Biochemist: The site is a largely helical surface where acidic side chains and a few basic ones surround exposed hydrocarbon. How does a binder cover the greasy parts without leaving charges stranded? The target is a leucine-rich repeat domain protein from the Pseudomonas syringae group, possibly just one domain of it.

Target sequence: MREIHAGRFEALERVYRTDLTRLTDEFERRNISLDNPEYENRIQEFEARFKQQQATLIRELTNAEGLEHP

Starting nanobody, numbered sequentially along the chain: EVQLVESGGGLVQPGGSLRLSCAASGFSVLFHSIAWFRQAPGKEREGVSGIIISSGETYYADSVKGRFTISSDNAKNTVYLQMNSLRPEDTAVYYCARARRPSTISLDPSDMRYWGKGTLVTVSS

Predicted starting complex, target first:
């Protein structure tokens, strides 16, 4: 059976990883220490968004896959 | 608040095994670089092993390759260090740490932002 739904989870994780890289690059470009509490605050905001999006995806797949297996 | 708590240290004979746990709270380990360090009396803190959980990428210091295995359990938000074939020179306080950069493995203590309290491992000859 294809793992089309596993690919959607992997894509979501890749977007989040990209967002974290961009955030880190932003702080370094601006010469702001990664020890600055705002860096951790921004990370936590991104993680909260990721968890919400992940939960939404799980709910969608659960609803769509209720009829799949013989 | 970000916290890291190590456990599983103890006294073990040479050739024995221990499994250390690093329980994380205040963040998800999935997208971070977590590493184990150790510090023996009179020595500098040194990197032992690191992992980026989302990619599965791992790294080991040469002195522990083949004997130690780093792993994780994302459901428990925990990173592990399985230590086999222990030797007296492995005696140290072991620390886990989270790097400042989420996607970069480092075994340099100066790249770590958050540290655990440490757990003592004693390998008695």
């Amino acid at each position: 059976m294809r793992e089309i739904h596993a690919g959607r989870f992997e894509a979501l994780e890749r977007v989040y990883r990209t967002d974290l890289t961009r955030l880190t690059d932003e702080f370094e470009r601006r010469n702001i220490s990664l020890d600055n509490p705002e860096y951790e605050n921004r990370i936590q905001e991104f993680e909260a968004r990721f968890k919400q999006q992940q939960a939404t995806l799980i709910r969608e797949l659960t609803n769509a896959e209720g009829l799949e297996h013989p | 608040e970000v916290q890291l708590v190590e456990s599983g240290g103890g006294l073990v004979q040479p050739g024995g095994s221990l499994r250390l746990s690093c329980a994380a709270s205040g963040f998800s380990v999935l997208f971070h670089s977590i590493a184990w360090f150790r510090q023996a009396p009179g020595k500098e803190r040194e990197g032992v092993s690191g992992i980026i959980i989302s990619s599965g990428e791992t790294y080991y210091a040469d002195s522990v390759k083949g004997r130690f295995t780093i792993s994780s359990d994302n459901a428990k938000n925990t990173v592990y260090l399985q230590m086999n074939s222990l030797r007296p020179e492995d005696t140290a306080v072991y620390y886990c740490a989270r790097a400042r950069r989420p996607s970069t493995i480092s075994l340099d203590p100066s790249d770590m932002r958050y540290w655990g309290k440490g757990t003592l491992v004693t390998v008695s000859s």

Structural biologist: All the structures and binding changes here come from computational prediction, with no laboratory measurement. Each step alters the nanobody and is compared with the parent sequence, the best design so far. Substitutions carry forward only after a predicted gain.

Biochemist: The first step is Ser28Ile with Leu30Phe, in CDR1. Ser28 hydrogen-bonds through the backbone to target Glu47, and Leu30 rests against target Glu13. What happens?

Structural biologist: A large predicted gain, so both enter the parent sequence. Ile28 keeps the backbone bond and adds contact with target Glu47, Phe50 and Lys51. Phe30 still meets Glu13, while binder Val2 leaves target Glu40. Burying more hydrocarbon probably helps, though either substitution could contribute.

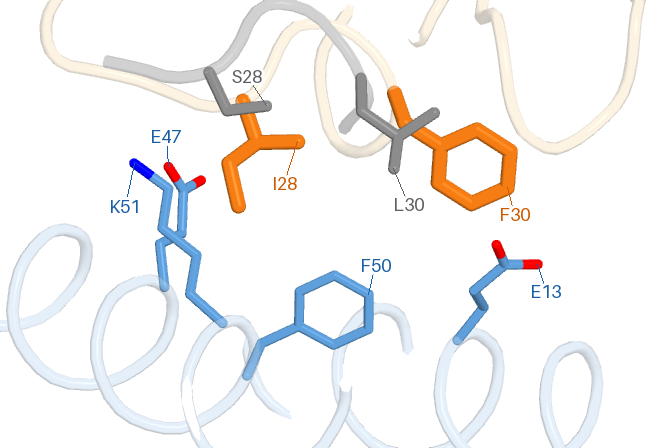
Ser28Ile and Leu30Phe near target Glu13, Glu47, Phe50 and Lys51, with old side chains gray, new ones orange and target residues blue. In every panel, a dashed line is a polar contact in that particular model; the text counts only contacts that most of the models share.

Biochemist: Next come Ile28Ser and, in CDR2, Ser54Phe. Ile28 has the contacts just described, and Ser54 lies against target Arg17.

Structural biologist: Predicted binding is greatly reduced. Phe54 reaches target Glu13 as well as Arg17, but Ser28 retains only its backbone bond, and binder His32 leaves target Ile43. The added ring apparently cannot compensate, and may itself be unhelpful.

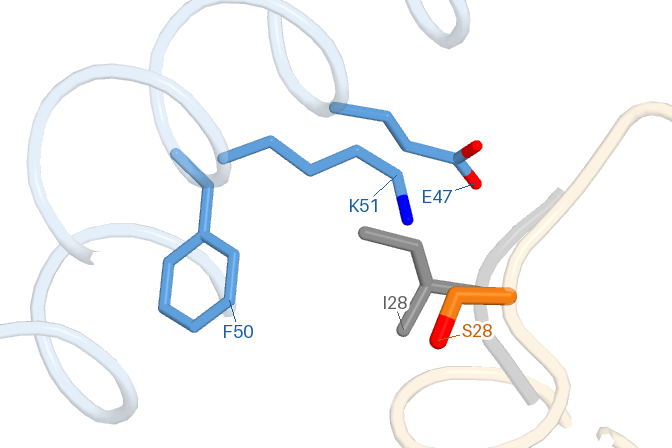
Ile28Ser beside target Glu47, Phe50 and Lys51.

Biochemist: What about Phe27Tyr with Phe31Leu? Phe27 grazes target Gln44 and Glu47, whereas Phe31 sits among target Glu13, Tyr16, Arg17, Leu20, Glu47 and Phe50.

Structural biologist: A large predicted loss, with no reliable placement of the nanobody. I suspect leucine cannot fill the space that the flat ring occupies between those helices.

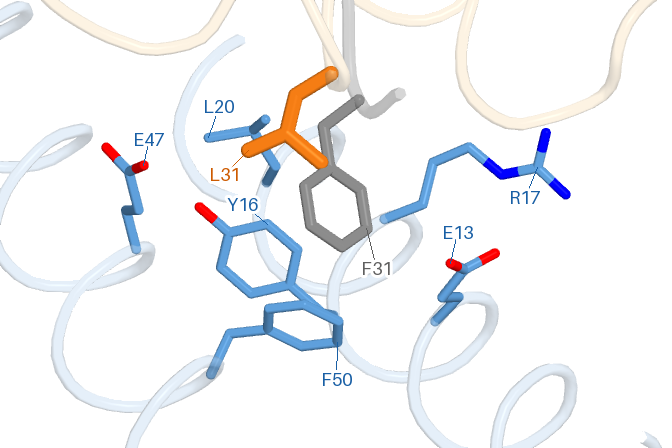
Phe31Leu with target Glu13, Tyr16, Arg17, Leu20, Glu47 and Phe50.

Biochemist: Suppose Phe31Leu goes with Ile28Asn, changing both binder residues that touch target Phe50.

Structural biologist: Again predicted binding falls steeply. Leu31 keeps target Tyr16, Glu47 and Phe50 but loses Glu13, Arg17 and Leu20. Asn28 touches only target Lys51, without the backbone bond. Both changes plausibly leave nonpolar surface uncovered.

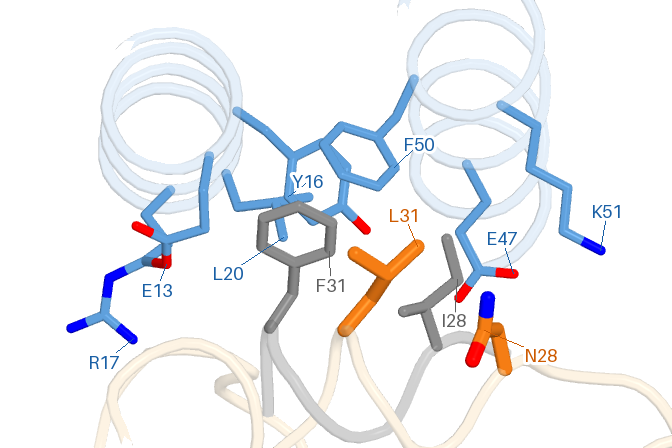
Phe31Leu and Ile28Asn near target Tyr16, Leu20, Glu47, Phe50 and Lys51.

Biochemist: And Gly26Thr with Phe31Val? Gly26 makes a backbone hydrogen bond to target Gln44, and Phe31 occupies its pocket between the helices.

Structural biologist: The predicted loss is large, and the docking becomes uncertain. Valine is probably too short for the pocket, and threonine may restrict a backbone that glycine leaves flexible.

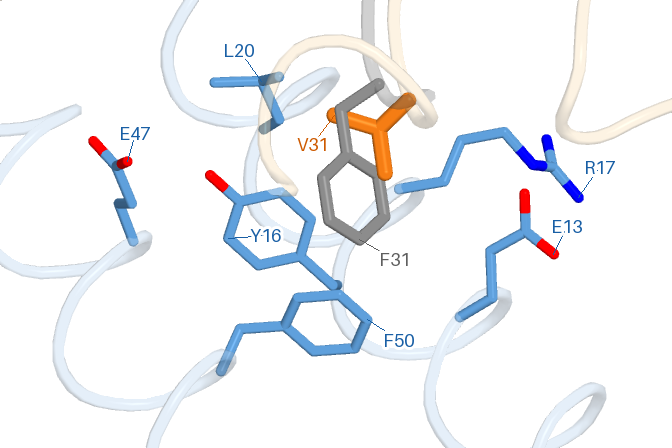
Phe31Val amid target Tyr16, Leu20, Phe50 and their neighbours.

Biochemist: Then Gly26His and His32Lys. Gly26 has its Gln44 bond, while His32 leans on target Ile43 and hydrogen-bonds to target Glu47.

Structural biologist: Predicted binding is much reduced, without a dependable structure. Lysine might seem suited to a glutamate, but it may not reproduce histidine's compact fit. The change at 26 could equally be responsible.

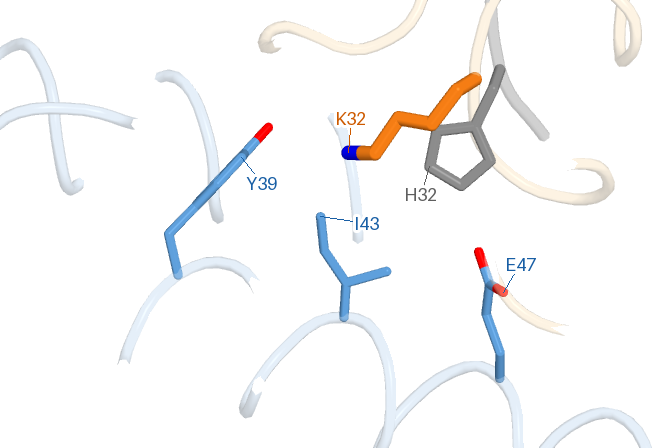
His32Lys, laid onto the earlier design's pose, near target Tyr39, Ile43 and Glu47.

Biochemist: How do Gly26Ala and Phe31Gln fare, at the Gln44 bond and the Tyr16 pocket of the target?

Structural biologist: They give a large predicted loss and no trustworthy arrangement. Alanine adds only a methyl group, but glutamine puts a polar amide where a ring meets hydrocarbon, which seems the likelier cost.

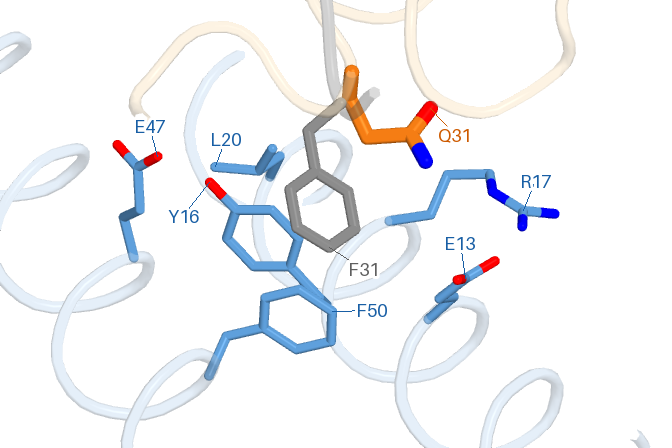
Phe31Gln with target Tyr16, Leu20, Phe50 and nearby residues.

Biochemist: Now Phe31Val, in that same pocket, with Tyr114Val in CDR3. Tyr114 lies against target Glu40 and hydrogen-bonds to it.

Structural biologist: Predicted binding drops sharply, and the complex is too uncertain to read contacts from. Valine offers neither a broad ring nor a hydroxyl, so both sites may suffer.

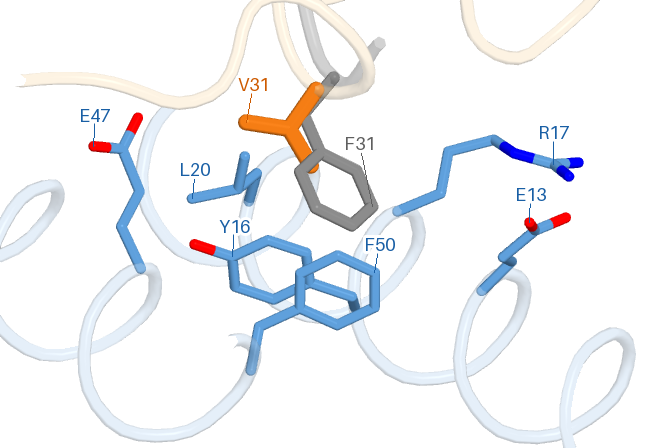
Phe31Val near target Glu13, Tyr16, Arg17, Leu20, Glu47 and Phe50.

Biochemist: What of Phe30Trp and Tyr114Arg, whose present residues touch target Glu13 and Glu40, respectively?

Structural biologist: That step brings a large predicted loss. Yet Trp30 keeps Glu13 and adds a backbone hydrogen bond to target Arg17, while Arg114 forms a salt bridge with Glu40. The contacts don't explain the result.

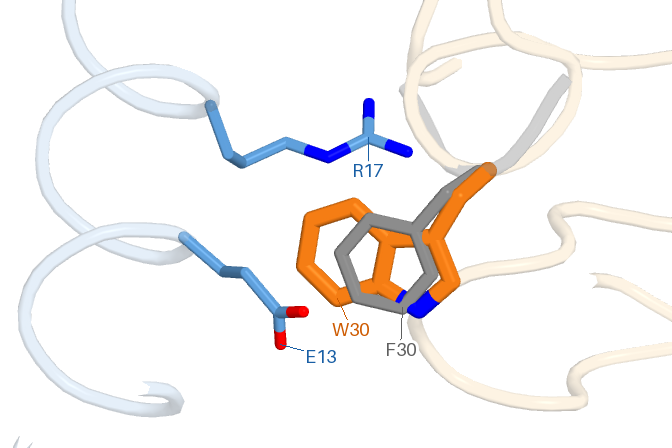
Phe30Trp beside target Glu13 and Arg17.

Biochemist: Next is Phe31Ile with Arg101Ser. Phe31 fills the pocket, and Arg101, in CDR3, forms a salt bridge with target Glu28.

Structural biologist: Predicted binding is far weaker, and no convincing complex emerges. Isoleucine is greasy but differently shaped, and serine cannot pair charges with Glu28. Either could matter.

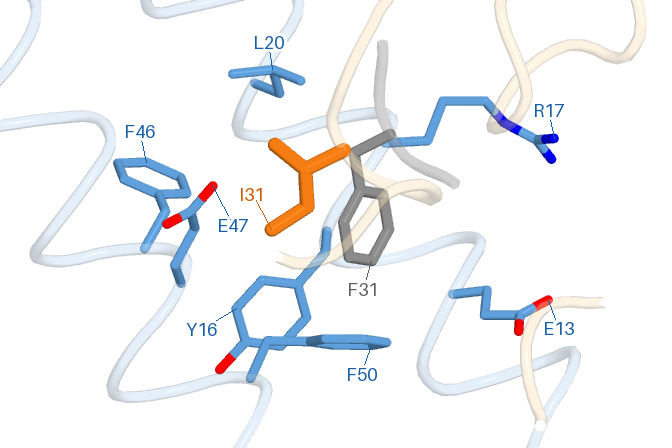
Phe31Ile with target Tyr16, Leu20, Phe46, Phe50 and their neighbours.

Biochemist: And Ile28Thr with Ser103Val? Ile28 covers target Glu47, Phe50 and Lys51, while Ser103 only brushes target Thr21.

Structural biologist: A large predicted loss. Thr28 holds the backbone bond to Glu47 but gives up the packing, and Val103 merely skims target Arg17 and Thr21. Threonine shares isoleucine's branching, so the missing nonpolar bulk may be what counts.

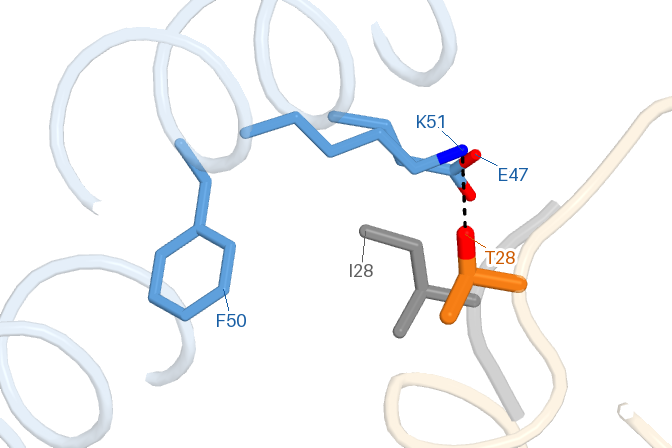
Ile28Thr against target Glu47, Phe50 and Lys51.

Biochemist: Consider Arg100Ile with Ser103Ala. Ser103 is marginal, but Arg100 lies along the target's loop residues Leu34 and Asp35, with a salt bridge to Asp35 and a backbone bond to target Tyr39.

Structural biologist: Predicted binding is strongly reduced. Ile100 keeps Leu34 and Tyr39 but loses Asp35, and Ala103 makes no lasting contact. Binder Arg101 picks up Leu34, while His32 leaves target Ile43. Losing the charge pair is a plausible cause.

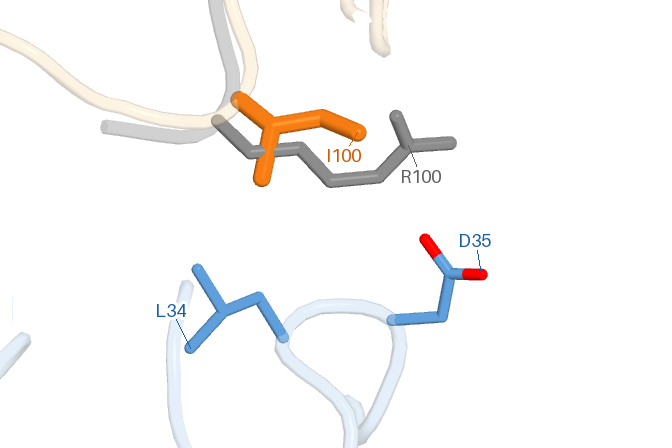
Arg100Ile near target Leu34 and Asp35.

Biochemist: What about Ser54Ala and Ser55Asp? Ser54 touches target Arg17, and Ser55 has no consistent partner.

Structural biologist: Predicted binding is improved, and both join the parent sequence. Ala54 stays against Arg17, while Asp55 forms a salt bridge with it. Giving that positive charge a partner probably helps, although alanine's share is unresolved.

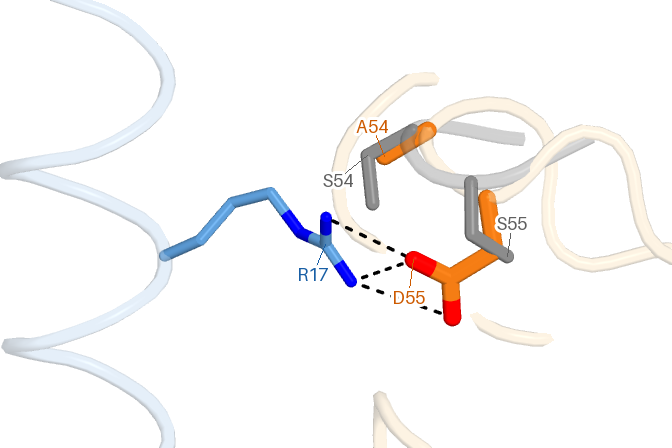
Ser54Ala and Ser55Asp beside target Arg17.

Biochemist: From there, Phe27Ile and Arg98Leu. Phe27 just reaches target Glu47, and Arg98 forms a salt bridge with target Glu40.

Structural biologist: The result is a large predicted loss. Ile27 remains peripheral, and Leu98 finds no stable partner. Binder Tyr114 also stops lying against Glu40, and His32 leaves target Ile43, suggesting that the arginine helps hold its neighbours in place.

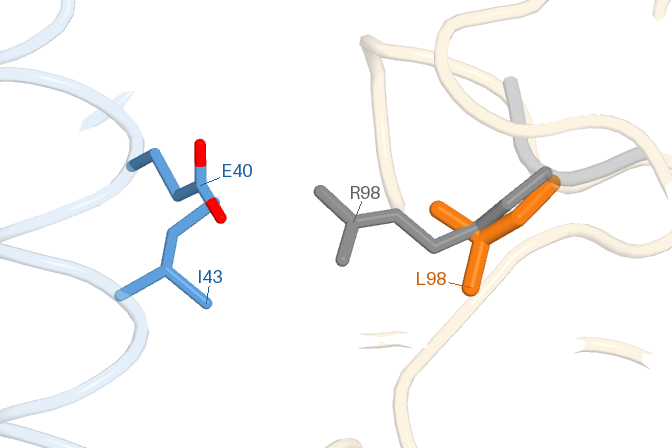
Arg98Leu near target Glu40 and Ile43.

Biochemist: Then Phe30Ser and Phe31Lys. Phe30 meets target Glu13, and Phe31 now contacts target Glu13, Tyr16, Arg17, Leu20 and Phe50.

Structural biologist: Predicted binding is greatly reduced, with the nanobody's position unresolved. Two rings disappear, and burying lysine's charge in a largely nonpolar pocket is likely to be costly.

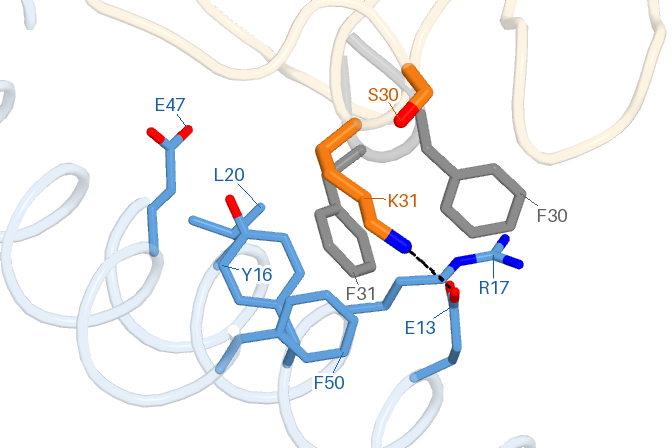
Phe31Lys and Phe30Ser near target Glu13, Tyr16, Arg17, Leu20 and Phe50.

Biochemist: How about Phe27Asn with Phe31Asn, one at the fringe by target Glu47 and one in the pocket?

Structural biologist: Another large predicted loss, with no credible docking. Asparagine is small and polar for that pocket. Phe27 may also support the loop from within, as it often does in nanobodies.

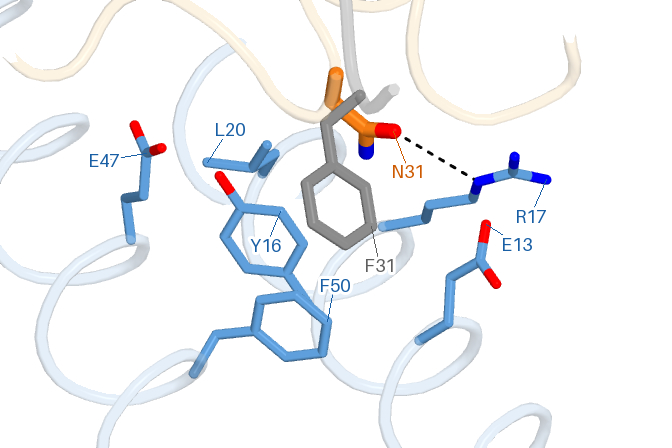
Phe31Asn among target Tyr16, Leu20, Phe50 and surrounding residues.

Biochemist: And Phe31Trp with His32Leu? These replace the pocket ring and the residue touching target Ile43 and Glu47.

Structural biologist: Predicted binding falls a long way. Trp31 reaches target Phe46 but loses Leu20, and Leu32 only grazes Glu47, without the hydrogen bond or Ile43. Binder Ala54 gains a backbone bond to target Arg17, but Ile28 leaves target Phe50. The larger ring may displace the loop, though losing histidine could also explain the outcome.

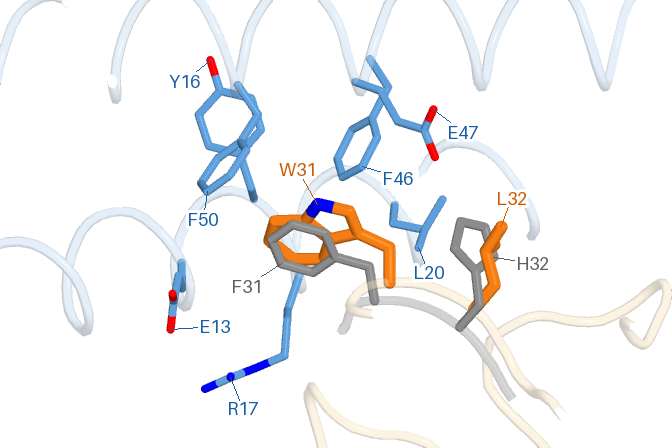
Phe31Trp and His32Leu near target Tyr16, Leu20, Phe46, Glu47 and Phe50.

Biochemist: Next, Gly26Lys and Phe27Leu. Gly26 has its backbone bond to target Gln44, and Phe27 lightly touches target Glu47.

Structural biologist: A large predicted loss. Lys26 has no regular contact, and Leu27 skims target Glu40 and Gln44. Binder Ile28 loses its Glu47 backbone bond and Phe50, and Ala54 leaves Arg17. Binder Phe30 gains target Phe50, and Arg101 pairs with target Asp25. Such scattered changes suggest that the whole nanobody shifts.

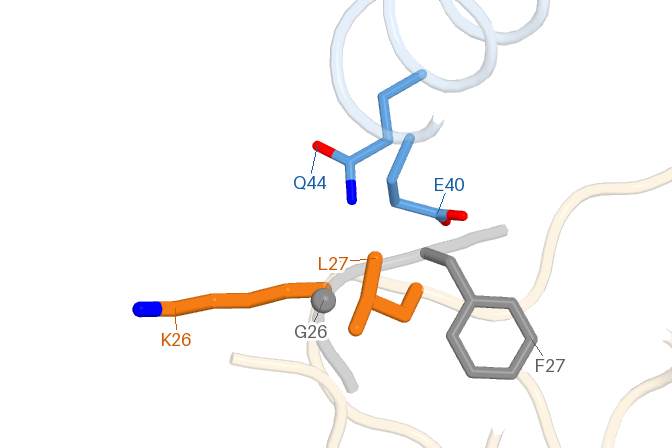
Phe27Leu and Gly26Lys near target Glu40 and Gln44, with the old binder laid onto the new pose.

Biochemist: What about Ile28Thr with Arg113Ala? Ile28 covers target Glu47, Phe50 and Lys51, and Arg113 lies against target Asp35 in a salt bridge.

Structural biologist: Predicted binding is reduced, though less drastically. Thr28 keeps the backbone bond and adds hydrogen bonds to Glu47 and Lys51, while Ala113 has no persistent contact. The new bonds apparently fail to repay the lost packing and charge pair together.

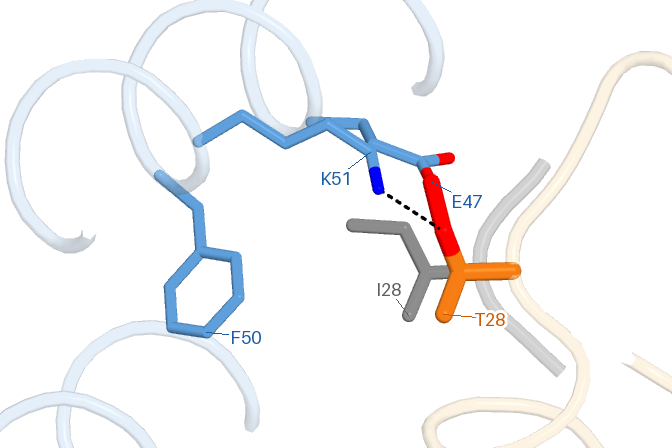
Ile28Thr with target Glu47, Phe50 and Lys51.

Biochemist: Which design comes out best overall?

Structural biologist: The one carrying Ser28Ile, Leu30Phe, Ser54Ala and Ser55Asp. It shows a large predicted gain over the start, with moderate confidence in the modelled interface.

Final sequence: EVQLVESGGGLVQPGGSLRLSCAASGFIVFFHSIAWFRQAPGKEREGVSGIIIADGETYYADSVKGRFTISSDNAKNTVYLQMNSLRPEDTAVYYCARARRPSTISLDPSDMRYWGKGTLVTVSS

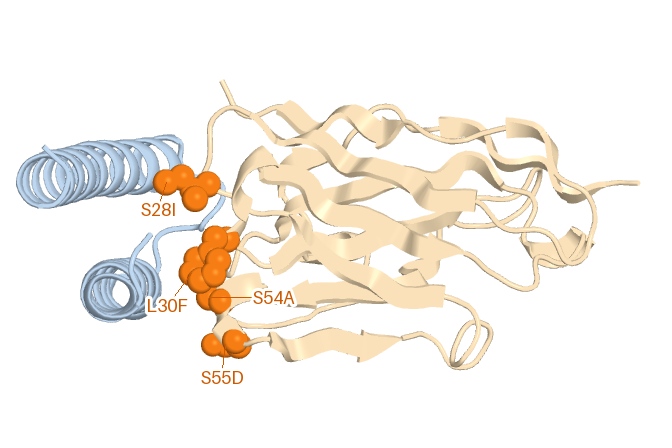
The final complex, with the target pale blue, the binder pale orange and side chains that differ from the start as orange spheres.

Biochemist: So what does this target want from a binder?

Structural biologist: The predictions favor a nonpolar CDR1 centre with matched charges around it. That means binder Phe31 among target Tyr16, Leu20 and Phe50, Ile28 over target Phe50 and Lys51, and Phe30 by target Glu13. Binder Gly26 and His32 supply hydrogen bonds to target Gln44 and Glu47.

Around that centre, they favor a small residue at 54 and aspartate at 55, facing target Arg17. In CDR3, they favor arginines at 98 for target Glu40, at 100 and 113 for Asp35, and at 101 for Glu28, with Tyr114 also meeting Glu40.

They disfavor polar residues at 28, any of the tested replacements for Phe31, side chains at 26 and removal of those arginines. Because substitutions always come in pairs here, each preference is an inference, best supported at 28 and 31, where predicted losses recur with different partners.